The starting design is a nanobody directed against a polyketide cyclase from Pseudomonadota.

Target: MSQRRITLVMPASAAQTFEAFHNHSVRMQWDTLLSRAGVEGGGSHPYKNAITFNQGRGWKRYFAMRTRFVNYVPAKVAAAVLVEPAGWFDGWSASMRHRDLDNATSELIYTFNVRLRPRWLGWLLDPLANRLFEHETRQRFAAMAEYLRRHPINSHEKSPDL

Starting nanobody: EVQLQASGGGLVQPGGSLRLSCAASGILSRNTAVSWYRQAPGKQREVVATIVMDAFTDYQDSVEGRFTISRDMAKNTVYLQMNSLKPEDTAVYFCNARRVYPRDVEYWGQGTQVTVSS

Modelled complex:
């Protein structure tokens, strides 16, 4: 099955963008599509082989997805795979990569695949699911971009004071 | 249980190419991540490339653009095509598979030596 890809320019460095997404304390400030998210076992940041959970809002709060990070390199790449089927999802996987373009902007490349169950309907359901997930994900990245614009402080240049 | 067989190593001149193969004895499911690692003498084992079945590929910065990870579904095999080889690519290369469902298990293949020298 072919994967889907989202490429966006973010108004922050790769390090800032990566932090805004993967630091769960920060992510919950801007990600309006989540009701809960975190690292199993505690902590604010994932790590290689960590399991994280994500729970949506509204009726989606009844779906909790557990994902394992198969690659995690701060400021560069994070990649995760669904640990076990959840709700309608038979499988999910994604990779998020970052490249600095200049001191104030970076490129975010998000590649993903969604598979729904039952599998015998996958030829019909999977294209729709991937399209809907892409739409939701673009909304999430738009919210992150707005958060980053409102918080231009670079942790490398001065101490954050919020 | 999955058993992994890595092959395709050898001696090659700088600028040359090799293709490593990682053949699996069990089914590589869509929830399986297959990675190539390498370990140079005196260095720690490091990840070089990863493929998640039917999803994505990722590469270490030092090999991006030169190495390509791919799969052959019919042969149940993952390949690492290594082009423009440099002496610093000299290492023992290992393949690794991690399946997260229904159980979180990790499998390692035996290494294959890659030597790049004139």
């Amino acid at each position: 099955m072919s994967q889907r890809r989202i490429t966006l320019v973010m108004p922050a460095s790769a390090a800032q963008t990566f932090e805004a997404f993967h630091n769960h304390s920060v992510r919950m400030q801007w990600d309006t599509l989540l009701s809960r998210a975190g690292v199993e076992g505690g902590g604010s940041h994932p790590y290689k082989n960590a399991i994280t959970f994500n729970q949506g809002r509204g009726w989606k709060r009844y779906f909790a997805m557990r994902t394992r990070f198969v690659n995690y390199v701060p400021a560069k790449v994070a990649a995760a795979v669904l640990v076990e089927p959840a709700g309608w999802f038979d499988g999910w996987s994604a990779s998020m990569r970052h490249r600095d373009l200049d001191n104030a902007t970076s490129e975010l490349i998000y590649t993903f695949n969604v598979r729904l169950r039952p599998r015998w309907l996958g030829w019909l359901l999977d294209p729709l699911a991937n399209r809907l997930f892409e739409h939701e994900t673009r909304q999430r990245f738009a919210a992150m971009a707005e958060y980053l614009r409102r918080h231009p402080i670079n942790s490398h240049e001065k101490s954050p004071d919020l | 249980e999955v058993q992994l067989q890595a092959s395709g190593g050898g001696l090659v001149q700088p600028g040359g190419s090799l293709r490593l193969s990682c053949a699996a004895s069990g089914i590589l499911s869509r929830n399986t991540a297959v990675s190539w690692y390498r370990q140079a003498p005196g260095k720690q084992r490091e990840v070089v490339a990863t493929i998640v079945m039917d999803a994505f590929t990722d590469y270490q910065d030092s090999v991006e653009g030169r190495f390509t990870i791919s799969r052959d579904m019919a042969k149940n095999t993952v390949y690492l095509q290594m082009n423009s080889l440099k002496p610093e690519d000299t290492a023992v290369y290992f393949c690794n598979a991690r399946r997260v469902y229904p159980r979180d298990v990790e499998y390692w293949g035996q290494g294959t030596q890659v030597t790049v020298s004139s």

Residues are numbered sequentially along each chain, not by an antibody scheme. All structures and outcomes here are computed, not measured.

The nanobody lies across the target's β-strands. In CDR1, Arg30 pairs with target Asp90, and Ala33 rests on target Val70. In CDR2, Phe56 covers target Ala79, Ser93, Ala94 and Ser95, while CDR3 gathers around target Arg68 and Val83. Each mutant is compared with the parent sequence, the best design so far.

## Mutant 1

The predicted affinity of Val34Leu/Asp58Phe/Tyr101Glu comes out behind that of the parent sequence. In the parent, Asp58 hydrogen-bonds to target Ser95, Tyr101 lies against target Val83, Glu84 and Pro85, and Val34 has no steady contact. The mutant has no reliable pose, so its contacts cannot be read.

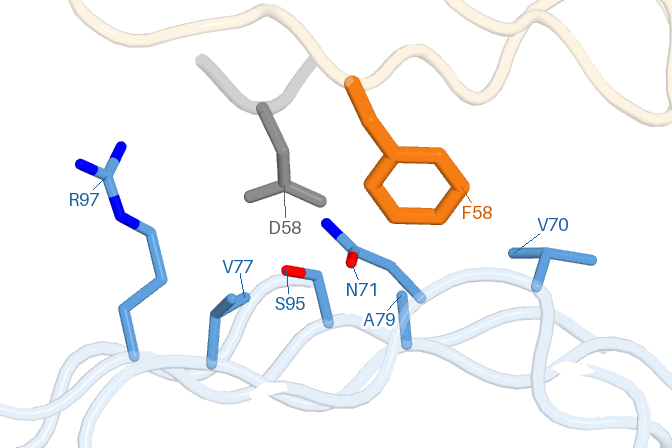
Asp58Phe near target Ser95 and Arg97, with the old side chain gray, the new one orange and target residues blue. Dashes in these pictures mark polar contacts in a single prediction; the text goes by what most predictions agree on, which may be fewer bonds.

## Mutant 2

Once Asp58Glu/Arg98Lys/Tyr101Arg is introduced, the modelled interaction weakens, and the pose is again uncertain. Arg98 had hydrogen-bonded to target Asn49. Lysine keeps its positive charge and Arg101 adds another, which may be unwelcome near target Arg68.

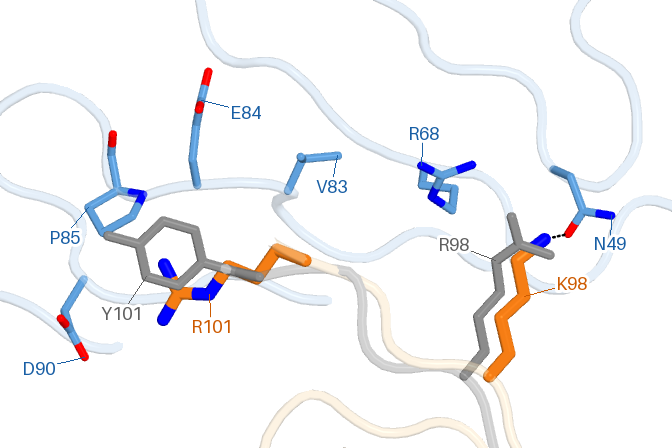
Arg98Lys and Tyr101Arg with target Asn49, Arg68 and Val83.

## Mutant 3

Asp54Glu/Asp58Phe is predicted to reduce affinity, with no dependable pose. Asp54 only grazed the target, and phenylalanine cannot reproduce Asp58's side-chain hydrogen bond, but neither change is tested alone.

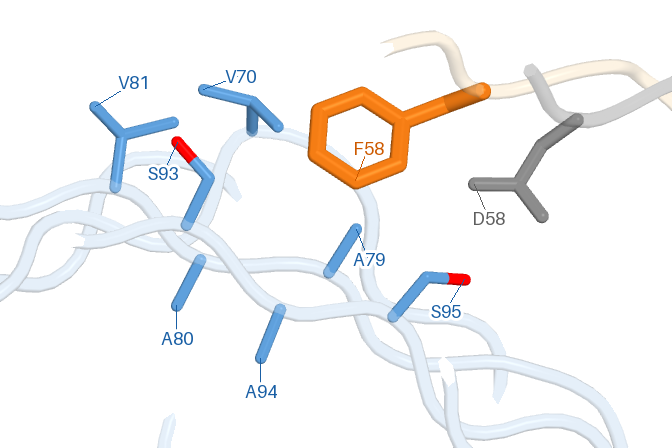
Asp58Phe with target Ala79, Ser93 and Ser95.

## Mutant 4

The Arg98Glu mutant is predicted to bind about as well as the parent sequence. Glu98 forms a salt bridge with target Arg68, replacing a like-charge approach, and the binder's Arg99 gains a backbone hydrogen bond there. Losing the bond to target Asn49 may offset these gains.

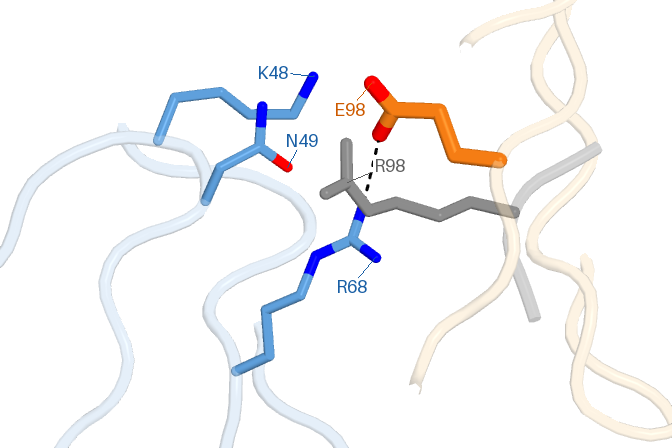
Arg98Glu with target Lys48, Asn49 and Arg68.

## Mutant 5

Owing to Arg98Asp, the modelled complex strengthens, and this becomes the parent sequence. Asp98 only brushes target Lys48, Asn49 and Val70. Elsewhere, Val47 meets target Asn71 and Phe56 meets target Phe112, while Glu64 loses its salt bridge to target Arg97. Glutamate also removed the positive charge, so charge relief alone does not explain the gain.

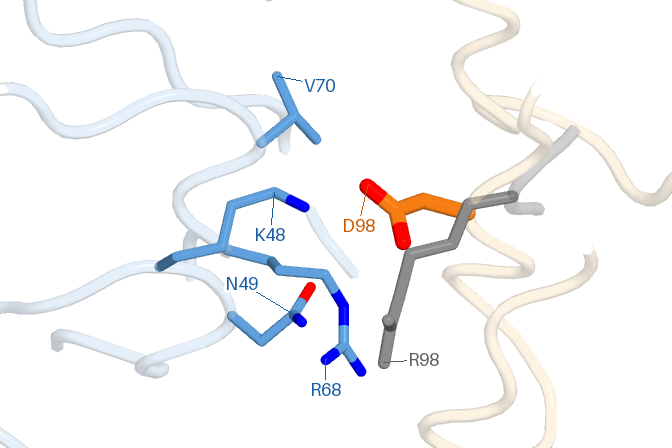
Arg98Asp with target Lys48, Asn49, Arg68 and Val70.

## Mutant 6

Thr57Leu is predicted to favor complex formation and is carried forward. Thr57 made a backbone hydrogen bond to target Gln3; Leu57 instead lies across target Ala79, Ser93, Ala94 and Ser95, taking over part of Phe56's footprint. These small residues probably leave a shallow surface that leucine covers well.

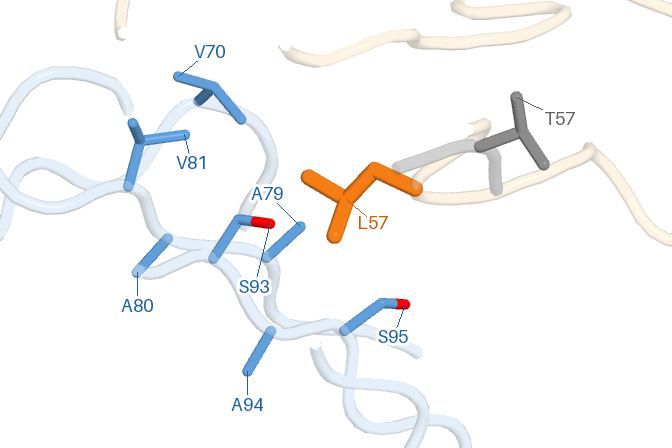
Thr57Leu with target Ala79, Ser93, Ala94 and Ser95.

## Mutant 7

The computed affinity of Asp98Arg comes out about even, and the parent sequence stays. Asp98, which by now pairs with target Arg68, gives way to an arginine that approaches that like charge but hydrogen-bonds to target Asn49. Asp54 also gains a salt bridge to target Arg115. Position 98 appears to accept either charge.

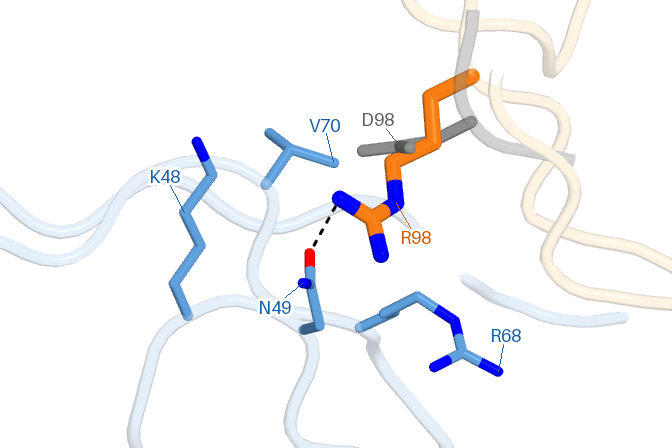
Asp98Arg with target Asn49 and Arg68.

## Mutant 8

Once Arg30Ile/Ala33Ser/Leu57Phe is introduced, the predicted interaction weakens sharply. Ile30 hardly reaches target Arg115, and Ser33 loosens the contact with target Val70. Phe57 leaves leucine's patch, making a backbone hydrogen bond to target Gln3, while Phe56 returns to target Ser93 and Ala94. The ring may fit poorly at 57, though all three changes could contribute.

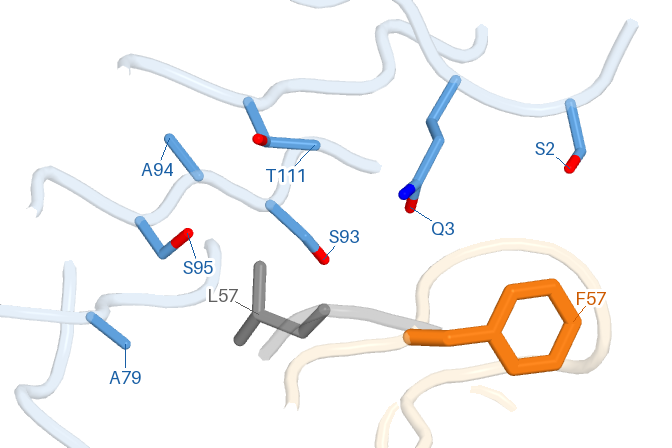
Leu57Phe with target Gln3, Ala79, Ser93 and Ser95.

## Mutant 9

Asp58Tyr is predicted to preserve affinity and is not adopted here. Aspartate's hydrogen bond to target Ser95 and salt bridge to target Arg97 are exchanged for a hydrogen bond to target Asn71 and packing on target Val77, Ala79, Ser95 and Arg97. Glu64 now pairs with target Arg97, which may compensate for the lost acid.

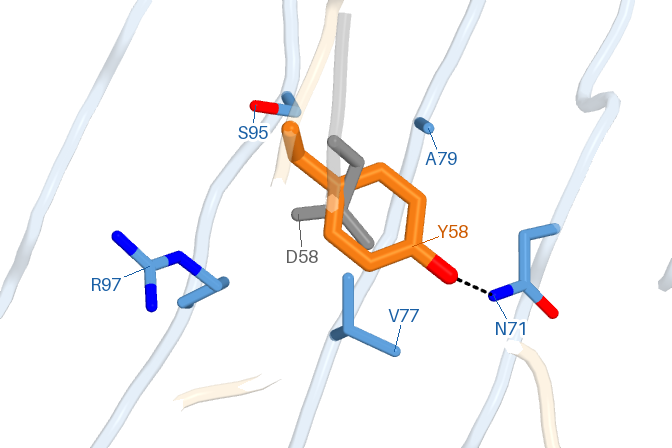
Asp58Tyr with target Asn71, Val77, Ser95 and Arg97.

## Mutant 10

The Ala33Val/Asp58Tyr/Tyr101Ala mutant is predicted to be a stronger binder and becomes the parent sequence. Val33 extends alanine's contact with target Val70 to Val81, Tyr58 rests on target Val77 and Arg97, and Ala101 touches target Val83 where tyrosine touched Glu84. Because Asp58Tyr alone was neutral, the gain probably needs one or both of the other changes, perhaps through closer nonpolar packing.

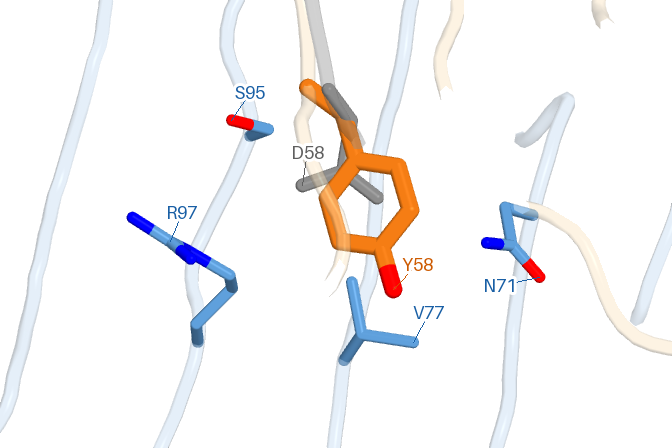
Asp58Tyr with target Asn71, Val77, Ser95 and Arg97.

## Mutant 11

Owing to Asn31Glu/Val33Asp/Arg103Gln, the modelled complex weakens greatly and has no trustworthy pose. Of the replaced residues, only Val33 had steady contacts, with target Val70 and Val81. Burying a carboxylate against those valines would be costly, a plausible but unproven cause.

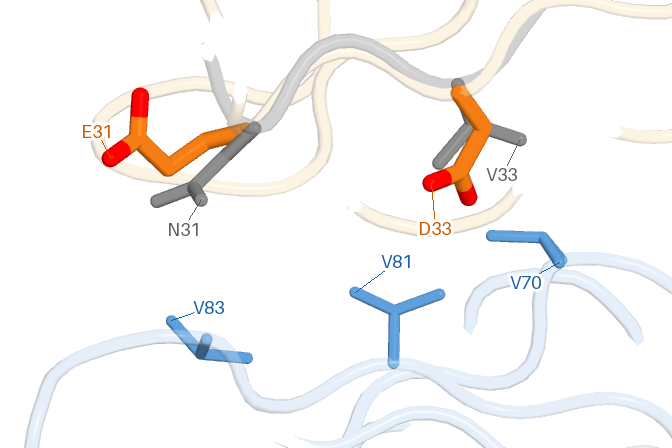
Val33Asp and Asn31Glu, laid onto the earlier design's pose, with target Val70, Val81 and Val83.

## Mutant 12

Met53Gly/Phe56Leu is expected to favor complex formation, and both changes are kept. Gly53 gives up methionine's contact with target Arg115; Leu56 retains the backbone hydrogen bond and packing at target Gln3 but leaves target Thr111. Val52 now reaches target Ser93, and Ala55 reaches target Asn113. Less bulk may let CDR2 settle closer.

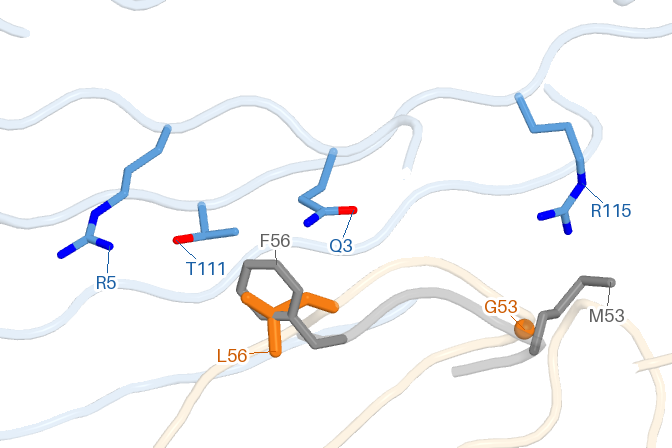
Phe56Leu and Met53Gly with target Gln3, Thr111 and Arg115.

## Mutant 13

The predicted affinity of Val33Thr/Ala55Pro comes out behind, and the pose shifts. Thr33 trades target Val81 for packing on target Val70 and a hydrogen bond to target Arg68. Pro55 loses alanine's contact with target Asn113, and Asn31 loses its hydrogen bond to target Arg115. Either the added polarity or proline's rigidity could be responsible.

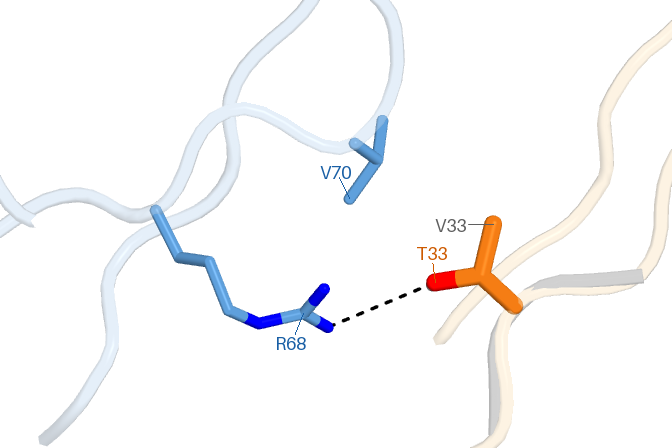
Val33Thr with target Arg68 and Val70, the old binder laid onto the new pose.

## Mutant 14

Once Val34Leu/Asp98Arg is introduced, the computed interaction strengthens, giving a new parent sequence. Arg98 replaces the salt bridge to target Arg68 with hydrogen bonds to target Asn49 and the backbone of target Val70, against which it also packs. Neither valine nor leucine at 34 has a steady target contact. Asp98Arg was neutral earlier, so Leu34 or the intervening changes may help position the arginine.

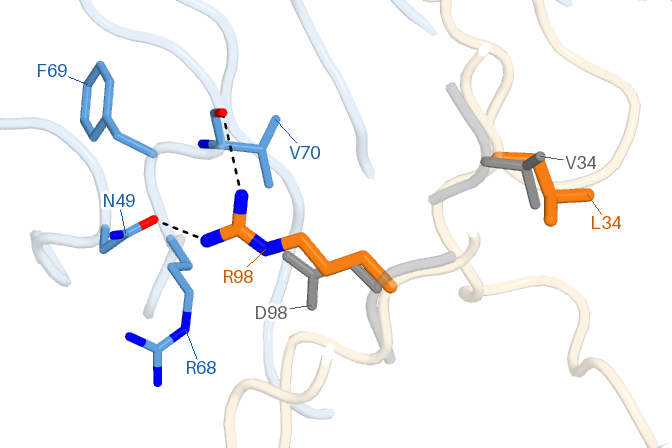
Asp98Arg and Val34Leu with target Asn49, Arg68 and Val70.

## Mutant 15

Leu28Ile/Arg99Asp is predicted to leave affinity about the same and is not kept. Neither position steadily touches the target before or after, which probably explains why even a charge reversal matters little.

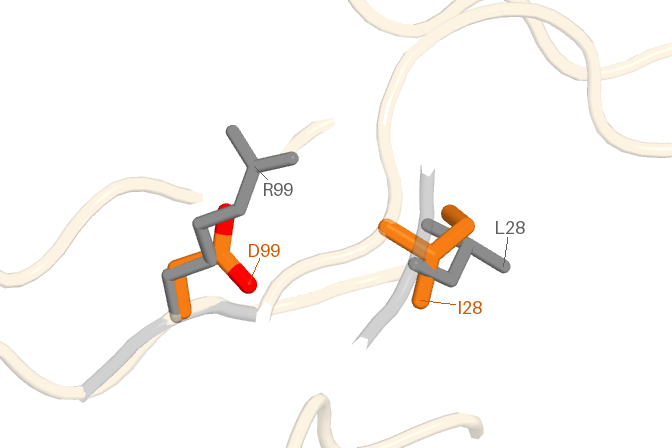
Leu28Ile and Arg99Asp, with no target residue close enough to be drawn.

## Mutant 16

The Arg30Ser/Leu56Phe/Val100Ile mutant is predicted to be a weaker binder than the parent sequence. Ile100 keeps valine's contacts with target Arg68, Val81 and Val83, and Phe56 adds contacts with target Arg5 and Thr111. However, Ser30 loses arginine's packing on target Arg115, and Asn31's hydrogen bond there disappears. A loosened CDR1 may outweigh the added packing.

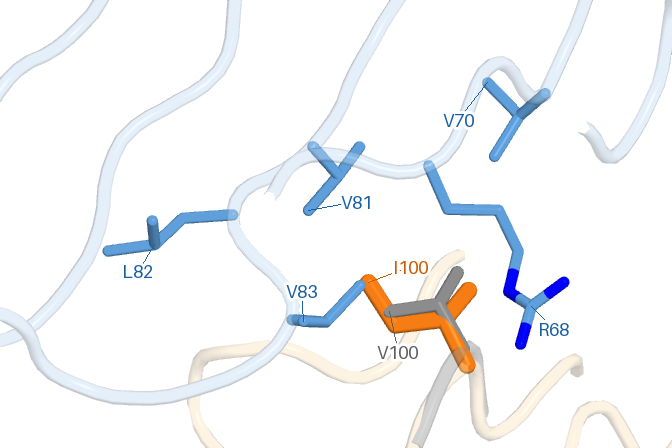
Val100Ile with target Arg68, Val81 and Val83.

## What the target asks of a binder

The best design is mutant 14, which differs from the start by Ala33Val/Val34Leu/Met53Gly/Phe56Leu/Thr57Leu/Asp58Tyr/Tyr101Ala. Its interface is modelled with confidence, and its predicted binding is far better than the starting design's.

Final nanobody: EVQLQASGGGLVQPGGSLRLSCAASGILSRNTVLSWYRQAPGKQREVVATIVGDALLYYQDSVEGRFTISRDMAKNTVYLQMNSLKPEDTAVYFCNARRVAPRDVEYWGQGTQVTVSS

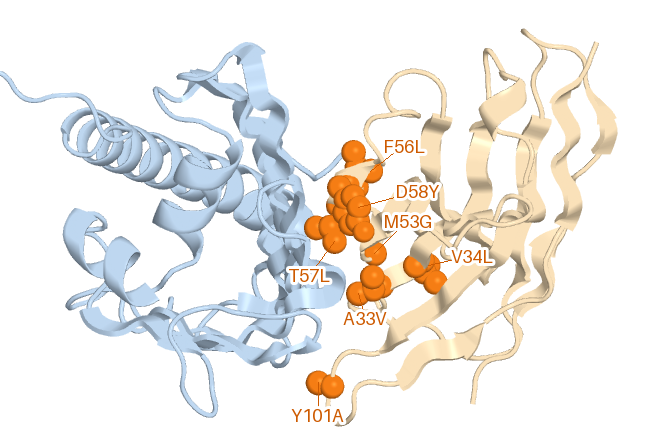
The whole final complex, with the target pale blue, the binder pale orange and side chains that differ from the start as orange spheres.

The predictions favor modestly sized nonpolar side chains against the target's strands. Leu57, on target Ala79 and Ser93 through Ser95, has the clearest support because it was tested alone. Binder Val33, Val52, Val100 and Ala101 together cover target Val81 and Val83, and Tyr58 lies on target Val77 and Ala79 while bonding to Asn71. Gly53 with Leu56 is preferred to the bulkier original pair.

Polar contacts surround this core. Binder Arg30 and Asn31 meet target Arg115, Asp61 and Glu64 pair with target Arg97, and Asp104 pairs with target Arg68. Position 98 tolerates either charge, with arginine bonding to target Asn49 and Val70 in the best design.

The predictions argue against polar or charged residues at 33, proline at 55, phenylalanine at 57 and shortening Arg30, although each was tried only alongside other changes.